Fitting an antibody to an acidic, helical surface

A protein surface that mixes carboxylates with leucines and histidines poses a chemical problem. Covering its nonpolar parts is favorable, but any charged group stripped of water along the way needs a new partner. The target here, an ImmA/IrrE family metallo-endopeptidase from Brevibacillus borstelensis, presented such a surface, largely on helices, to an antibody Fv. All structures and binding outcomes below were predicted by computer, not measured.

Target sequence: MDLSFYKTSEVEEWLYDLYKANGIYHACDLDIDHIASIFNAVIVESKNCRSQVIFDDEFCMILLGEHLDNKTRREHFFHELCHPLMHVGNQNHLPRGLVDLQEIQAAQFQLYSSIPVYMIEELVEEVNSWSQFEHLLSEEFQLPLHLVKKRLEQIKNRVYDGFISGGWSHRTLSKPIFQYDWRFRYFYQ

Starting antibody: VH: EVQLQQSGPELVKPGASVKMSCKASGYTLTNPQIHWVKQKPGQGLEWIGYIKISNGETKYNEKFKGKATLTSDKSSSTAYMELSSLASEDSAVYYCARGYTSSGLDYWGQGTLVTVSA VL: NIMMTQSPSSLAVSAGEKVTMSCKSSQSLYSSDSEKNLLAWYQQKPGQSPKLLIYWASDRQSGVPDRFTGSGSGTDFTLTISSVQAEDLAVYYCHQGLDGITFGGGTKLEIK

Folding the sequences together gives this model.
């Protein structure tokens, strides 16, 4: 998998700049209490089994079930995270990338925020199979395997789209005259 | 290359404490678990626990709570184990190893021999 | 507490022979969260540190010869060496990874 073809969305660029400005460079830095504070939210333990968000104009509270295992708890946190960001009172000036967040399902934002693409490239070198990579990400990011699989599928699609766009926009007049592009042979299924 | 370099052998008296080190290098993981394993001479392997170097999070085998204390120094990528109130049954080789409980311990240090002698 | 039982405790074979050894757990090692049986096998040659051979019951660690095969699921697991070589003289340990780590008692393999 060649991440050089992955093109970050405007939402990702904004989010990752914000993460890095707050010292979030590696998987071990994804402390959910810290992330909540960046977005002017607090995490509260709930005896209710359901996770949810409660907010007013100036305050946001992310309620997480107290009996969740750590990986599920972190999954729920990132699922609820987009809700505070969509609330006007939590951010005074939204970047253009975040304005588009209202068109993004919570599931997509969950994937961007829980497994940042810039944290993955160095980890690819630590494994020898896709299955090892999935499990390594689950352990490094402390997230359920199913969420990791969703993010990796999203990343694969973005890499493929970036490869296709780059291949077609780059000097297409010199190549497509006679021949199919050999680079599409690996992706054309 | 992943390397786990352990501190040298220790000869100690009963009732004393000993602290050994495990320096990890050669990998890009930022959230690794460093496990500790005991092996008495001619005997099998016994898991003590692990520590995450990044944040100091630990998990212990219940048998070793109160006997072993795991600490770490993130800046030097070093894990430490202190054994307290040493007795003859604590004479063993102590290994550190990198990995995860779910996927196994893929790199091991050379071991630290601890000898408790009256 | 998950108990791990290995058998036999020792065996001796000639080079070229096939060997099997058993590892049994007191409860299933299948994890739905990992979608794997959390069972690993280690080789420890005399005077050396343990070396990971097999993880997830059947996956070979990088650099491990294909004569080493792990199999089984649930509570019953087997390590097979299809054609034993002189350098395979070692003690073999299994471990569970579902709740902490528990090692089995080991199986000592000797070459006649």

Antibody residues carry H: for the heavy chain or L: for the light chain and are numbered sequentially along each, while target residues have no prefix. At the outset, the heavy chain lay against Glu122, Glu126, Leu136 and Glu140, and the light chain against Gln132, His135 and Lys149. Each round edited the running best and was compared with it.

Round 1 changed H:Lys52 to Met and H:Ser54 to Asn, both in CDR-H2. The lysine grazed Gln142, and the serine had no steady partner. Computed binding stayed about level, so neither edit was kept. The methionine rested against Gln142 and the asparagine brushed Cys28, contacts that were probably too peripheral to matter.

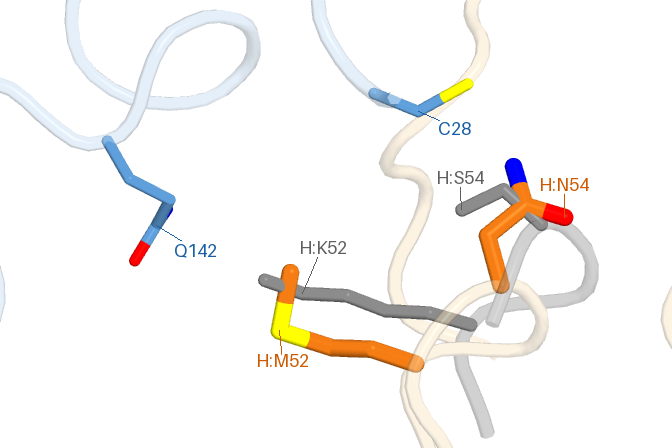
H:Lys52 to Met and H:Ser54 to Asn near Gln142 and Cys28, with old side chains gray, new ones orange and target residues blue. The close-ups each come from a single predicted structure, whose polar contacts are dashed; the text goes by what most predictions agree on, which may be fewer bonds.

Round 2 reversed a charge in CDR-L1, changing L:Lys36 to Glu where the lysine lay against His135. The modelled interaction was essentially unchanged, and the lysine stayed. The glutamate only skimmed Ser131 and His135, which suggested that neither the positive charge nor the close packing was essential.

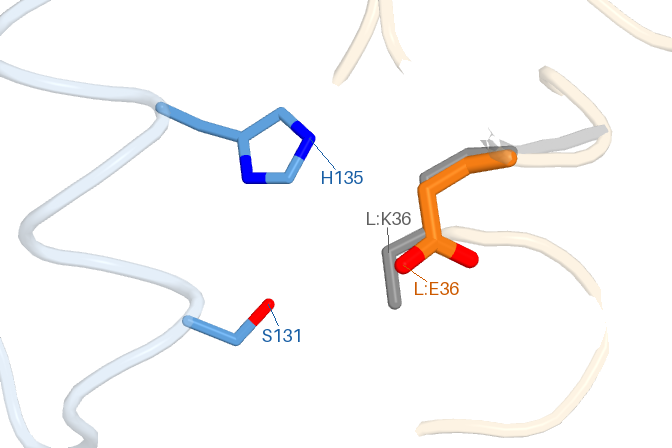
L:Lys36 to Glu beside Ser131 and His135.

Round 3 combined H:Ser103 to Met in CDR-H3 with L:Asp33 to Glu in CDR-L1. The serine made no lasting contact, and the aspartate just reached Leu145. The pair was predicted to improve binding and entered the running best. The methionine packed against His135 and Glu139, while the glutamate formed a salt bridge with Lys71. Both longer side chains apparently spanned gaps that the shorter ones had left, although their contributions could not be separated.

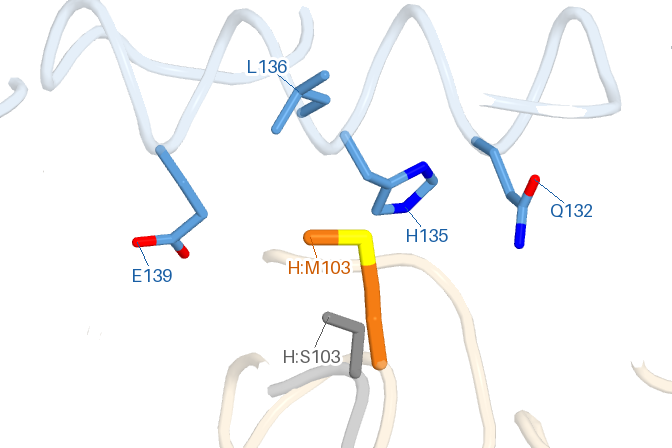
H:Ser103 to Met among Gln132, His135, Leu136 and Glu139.

Round 4 changed H:Leu29 to Asn in CDR-H1 and L:Ser34 to Gln in CDR-L1. The leucine nestled against Glu126, Leu136 and Glu140, and the serine's backbone hydrogen-bonded to His135. Expected affinity hardly moved, and both edits were dropped. The asparagine lay instead against His26 and Glu122, hydrogen-bonding to the latter, while neighboring H:Thr30 traded His26, Cys28 and Glu140 for Glu126. H:Ser54 came against Cys28. The glutamine kept the backbone bond, packed against His135 and added a hydrogen bond to Glu139. Gains and losses may have cancelled.

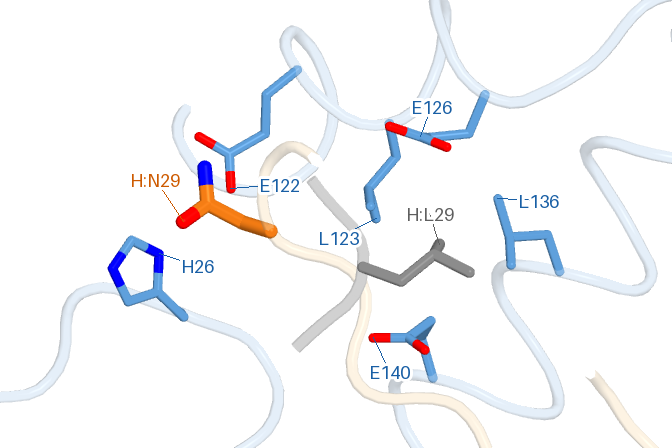
H:Leu29 to Asn with His26, Glu122, Glu126, Leu136 and Glu140.

Round 5 changed L:Ser34 to Ala alone, removing the hydroxyl from the residue bonded to His135. Computed binding held steady, and the serine was retained. Alanine made the same hydrogen bond, as it could because the bond came from the main chain. The hydroxyl therefore seemed dispensable.

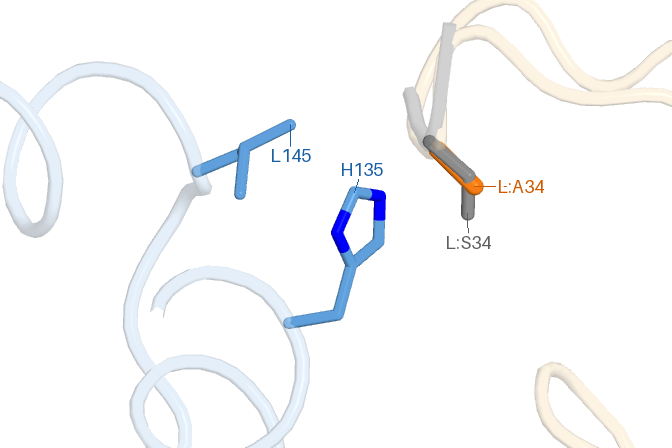
L:Ser34 to Ala near His135 and Leu145.

Round 6 changed L:Ser62 to His in CDR-L2, where the serine lightly touched Asn128. No appreciable change in affinity was predicted, and the edit was set aside. The ring did settle against Asn128, but covering a polar loop residue may have repaid little more than the cost of displacing water.

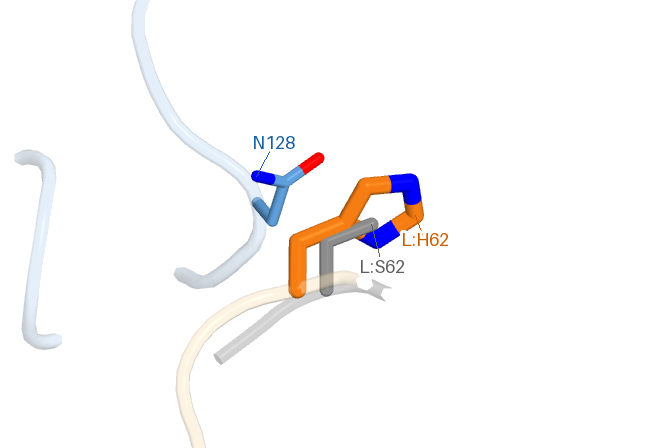
L:Ser62 to His beside Asn128.

Round 7 paired L:Glu33 to Tyr with L:Trp56 to Leu. The glutamate held the salt bridge to Lys71, and the tryptophan, in CDR-L2, covered Ser131, Gln132 and His135. The modelled interaction became much weaker, and the pair was rejected. The antibody could no longer be placed reliably, so no new contacts could be read. Losing the charge, the broad indole face or both could have been responsible.

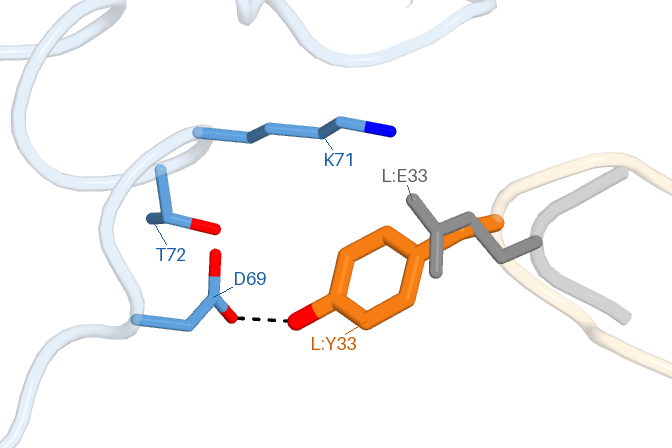
L:Glu33 to Tyr near Asp69, Lys71 and Thr72.

Round 8 changed H:Tyr100 to Phe in CDR-H3 and L:Ser34 to Tyr. The original tyrosine lay on Leu136 and Glu139 and hydrogen-bonded to Glu140, while the serine bonded to His135 through its backbone. Computed binding went down, and neither edit was kept. Phenylalanine preserved the packing but lost the bond to Glu140. The new tyrosine kept the backbone bond, packed against His135 and Glu139, and hydrogen-bonded to Lys71 and Glu139. Leaving Glu140 without its hydroxyl partner was a plausible cost, though strain from the added ring could not be excluded.

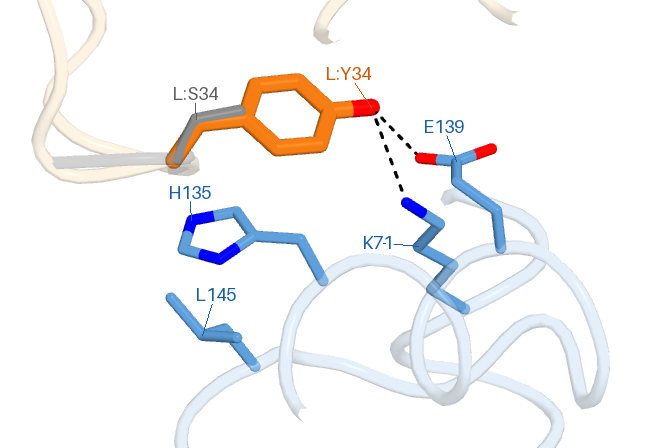
L:Ser34 to Tyr among Lys71, His135, Glu139 and Leu145.

Round 9 changed H:Pro32 to Ile in CDR-H1, where the proline made only glancing contact with Glu140. This edit was expected to enhance affinity and joined the running best. Isoleucine touched Glu140 just as lightly, so its own contacts did not explain the gain. Elsewhere, H:Ser54 came against Cys28 and H:Met103 against Gln132, while H:Thr28 lost a hydrogen bond to the Glu122 backbone. Removing proline's backbone constraint may have let the loops settle more favorably.

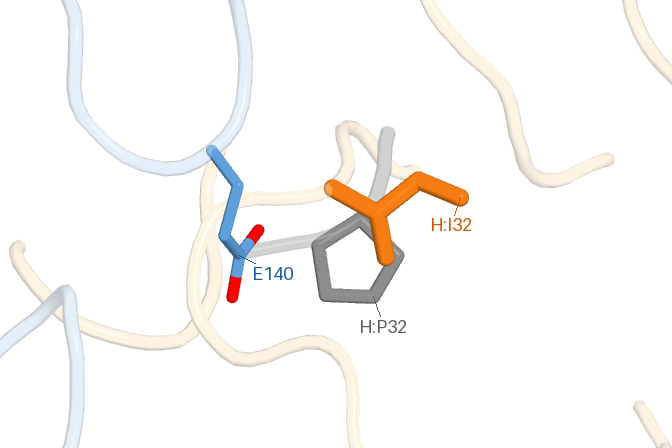
H:Pro32 to Ile near Glu140.

Round 10 changed H:Arg98 to Ser at the base of CDR-H3, where the arginine formed a salt bridge with Glu126. The edit was predicted to impair binding and was discarded. Serine found no stable partner. H:Thr28 also lost its backbone bond to Glu126 and shifted its packing there from Glu122, and H:Tyr100 lost its bond to Glu140. The arginine probably both balanced an acidic patch and helped hold its neighbors in place.

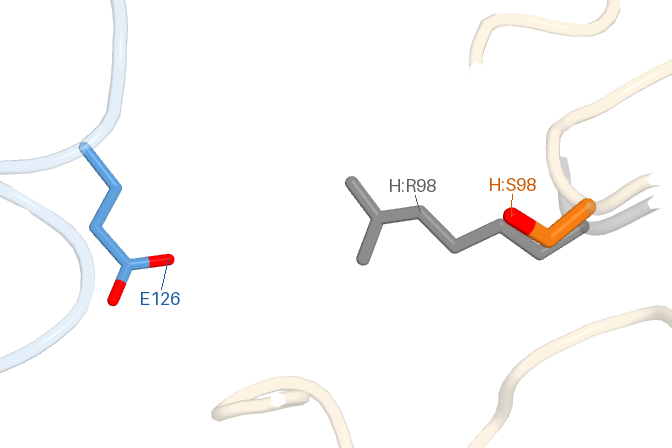
H:Arg98 to Ser opposite Glu126.

Round 11 combined H:Ser102 to Tyr in CDR-H3 with L:Trp56 to His. The serine hydrogen-bonded to Glu139, and the tryptophan still spanned Ser131, Gln132 and His135. Computed binding fell sharply, and the running best stood. No dependable binding geometry emerged. Histidine may have been too small and polar to replace the indole, or tyrosine too large for the serine's place.

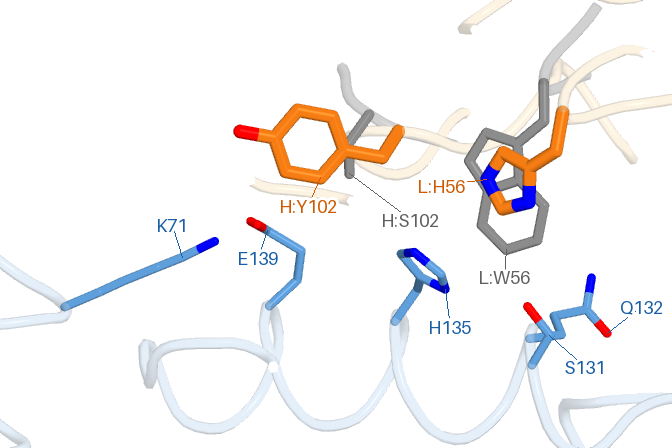
L:Trp56 to His and H:Ser102 to Tyr with Lys71, Ser131, Gln132, His135 and Glu139.

Round 12 changed H:Ser102 to Thr and L:Glu33 to Trp, altering the partners of Glu139 and Lys71, respectively. The pair was expected to reduce affinity greatly and was not adopted. Again the antibody's placement was uncertain. Because threonine keeps a hydroxyl and adds little bulk, exchanging the salt bridge for a large ring was the likelier cause, but this remained an inference.

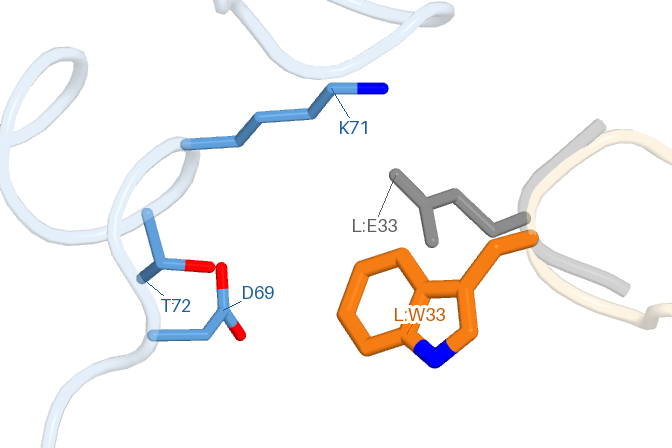
L:Glu33 to Trp, overlaid on the earlier design's pose, near Asp69, Lys71 and Thr72.

Round 13 changed H:Ser102 to Ile alone, removing the hydroxyl that bonded to Glu139. The modelled interaction was about as strong as before, so the serine remained. Isoleucine packed against His135 and Glu139, perhaps making up for the lost bond. This tolerance of a branched side chain cast further suspicion on the tryptophan in round 12, but did not show whether tyrosine could fit here.

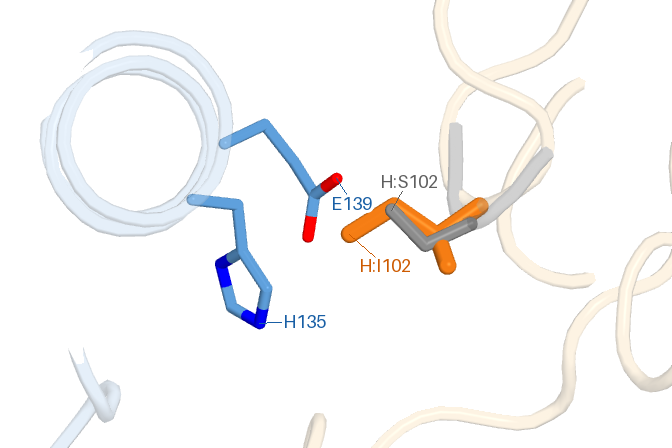
H:Ser102 to Ile beside His135 and Glu139.

Round 14 changed H:Ser54 to Arg, at a position that now rested against Cys28. Computed binding declined, and the edit was left out. Arginine merely brushed Cys28 and Asp29, forming no salt bridge, and H:Met103 lost contact with Gln132. The long side chain seemed to disturb the fit without finding a partner for its charge.

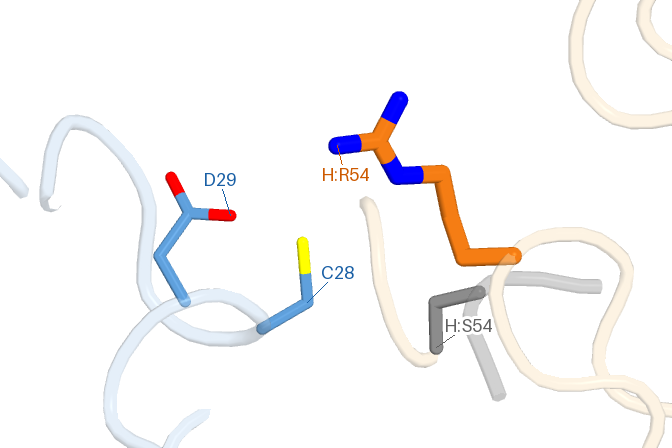
H:Ser54 to Arg near Cys28 and Asp29.

The best design overall was thus the one from round 9, carrying H:Pro32 to Ile, H:Ser103 to Met and L:Asp33 to Glu. It was predicted to bind far better than the starting antibody, with moderate confidence in the modelled interface.

Final antibody: VH: EVQLQQSGPELVKPGASVKMSCKASGYTLTNIQIHWVKQKPGQGLEWIGYIKISNGETKYNEKFKGKATLTSDKSSSTAYMELSSLASEDSAVYYCARGYTSMGLDYWGQGTLVTVSA VL: NIMMTQSPSSLAVSAGEKVTMSCKSSQSLYSSESEKNLLAWYQQKPGQSPKLLIYWASDRQSGVPDRFTGSGSGTDFTLTISSVQAEDLAVYYCHQGLDGITFGGGTKLEIK

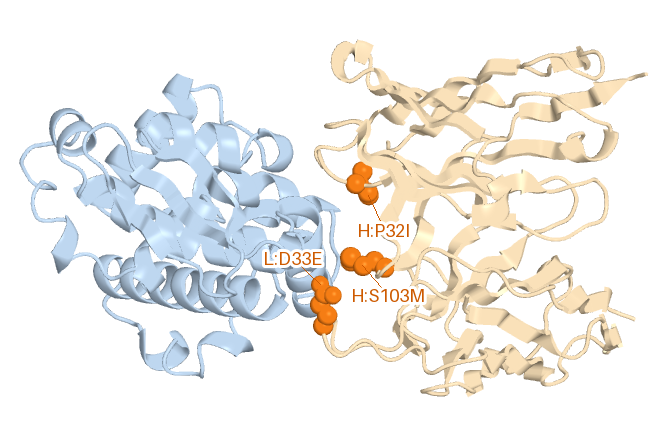
The final complex, with the target pale blue, the antibody pale orange and side chains that differ from the start as orange spheres.

For this target, the predictions favored charges with definite partners: H:Arg98 opposite Glu126 and, with less direct evidence, L:Glu33 opposite Lys71. L:Glu35 also paired with Lys149 but was never varied. They favored broad or long side chains over the helix bearing Gln132, His135 and Leu136, supplied by L:Trp56, H:Met103 and H:Tyr100, whose hydroxyl also reached Glu140. Those three were changed only alongside other edits, so their individual worth remained uncertain. CDR-H1 contacted Cys28, Glu122, Glu126 and Glu140, and the design fared better with H:Ile32 than with proline. Positions L:34, L:36, L:62 and H:102 accepted some substitutions without predicted gain. The changes to avoid were shortening H:Arg98, placing arginine at H:54 and, on the evidence of paired edits, shrinking L:Trp56, putting an aromatic ring at L:33, or combining phenylalanine at H:100 with tyrosine at L:34.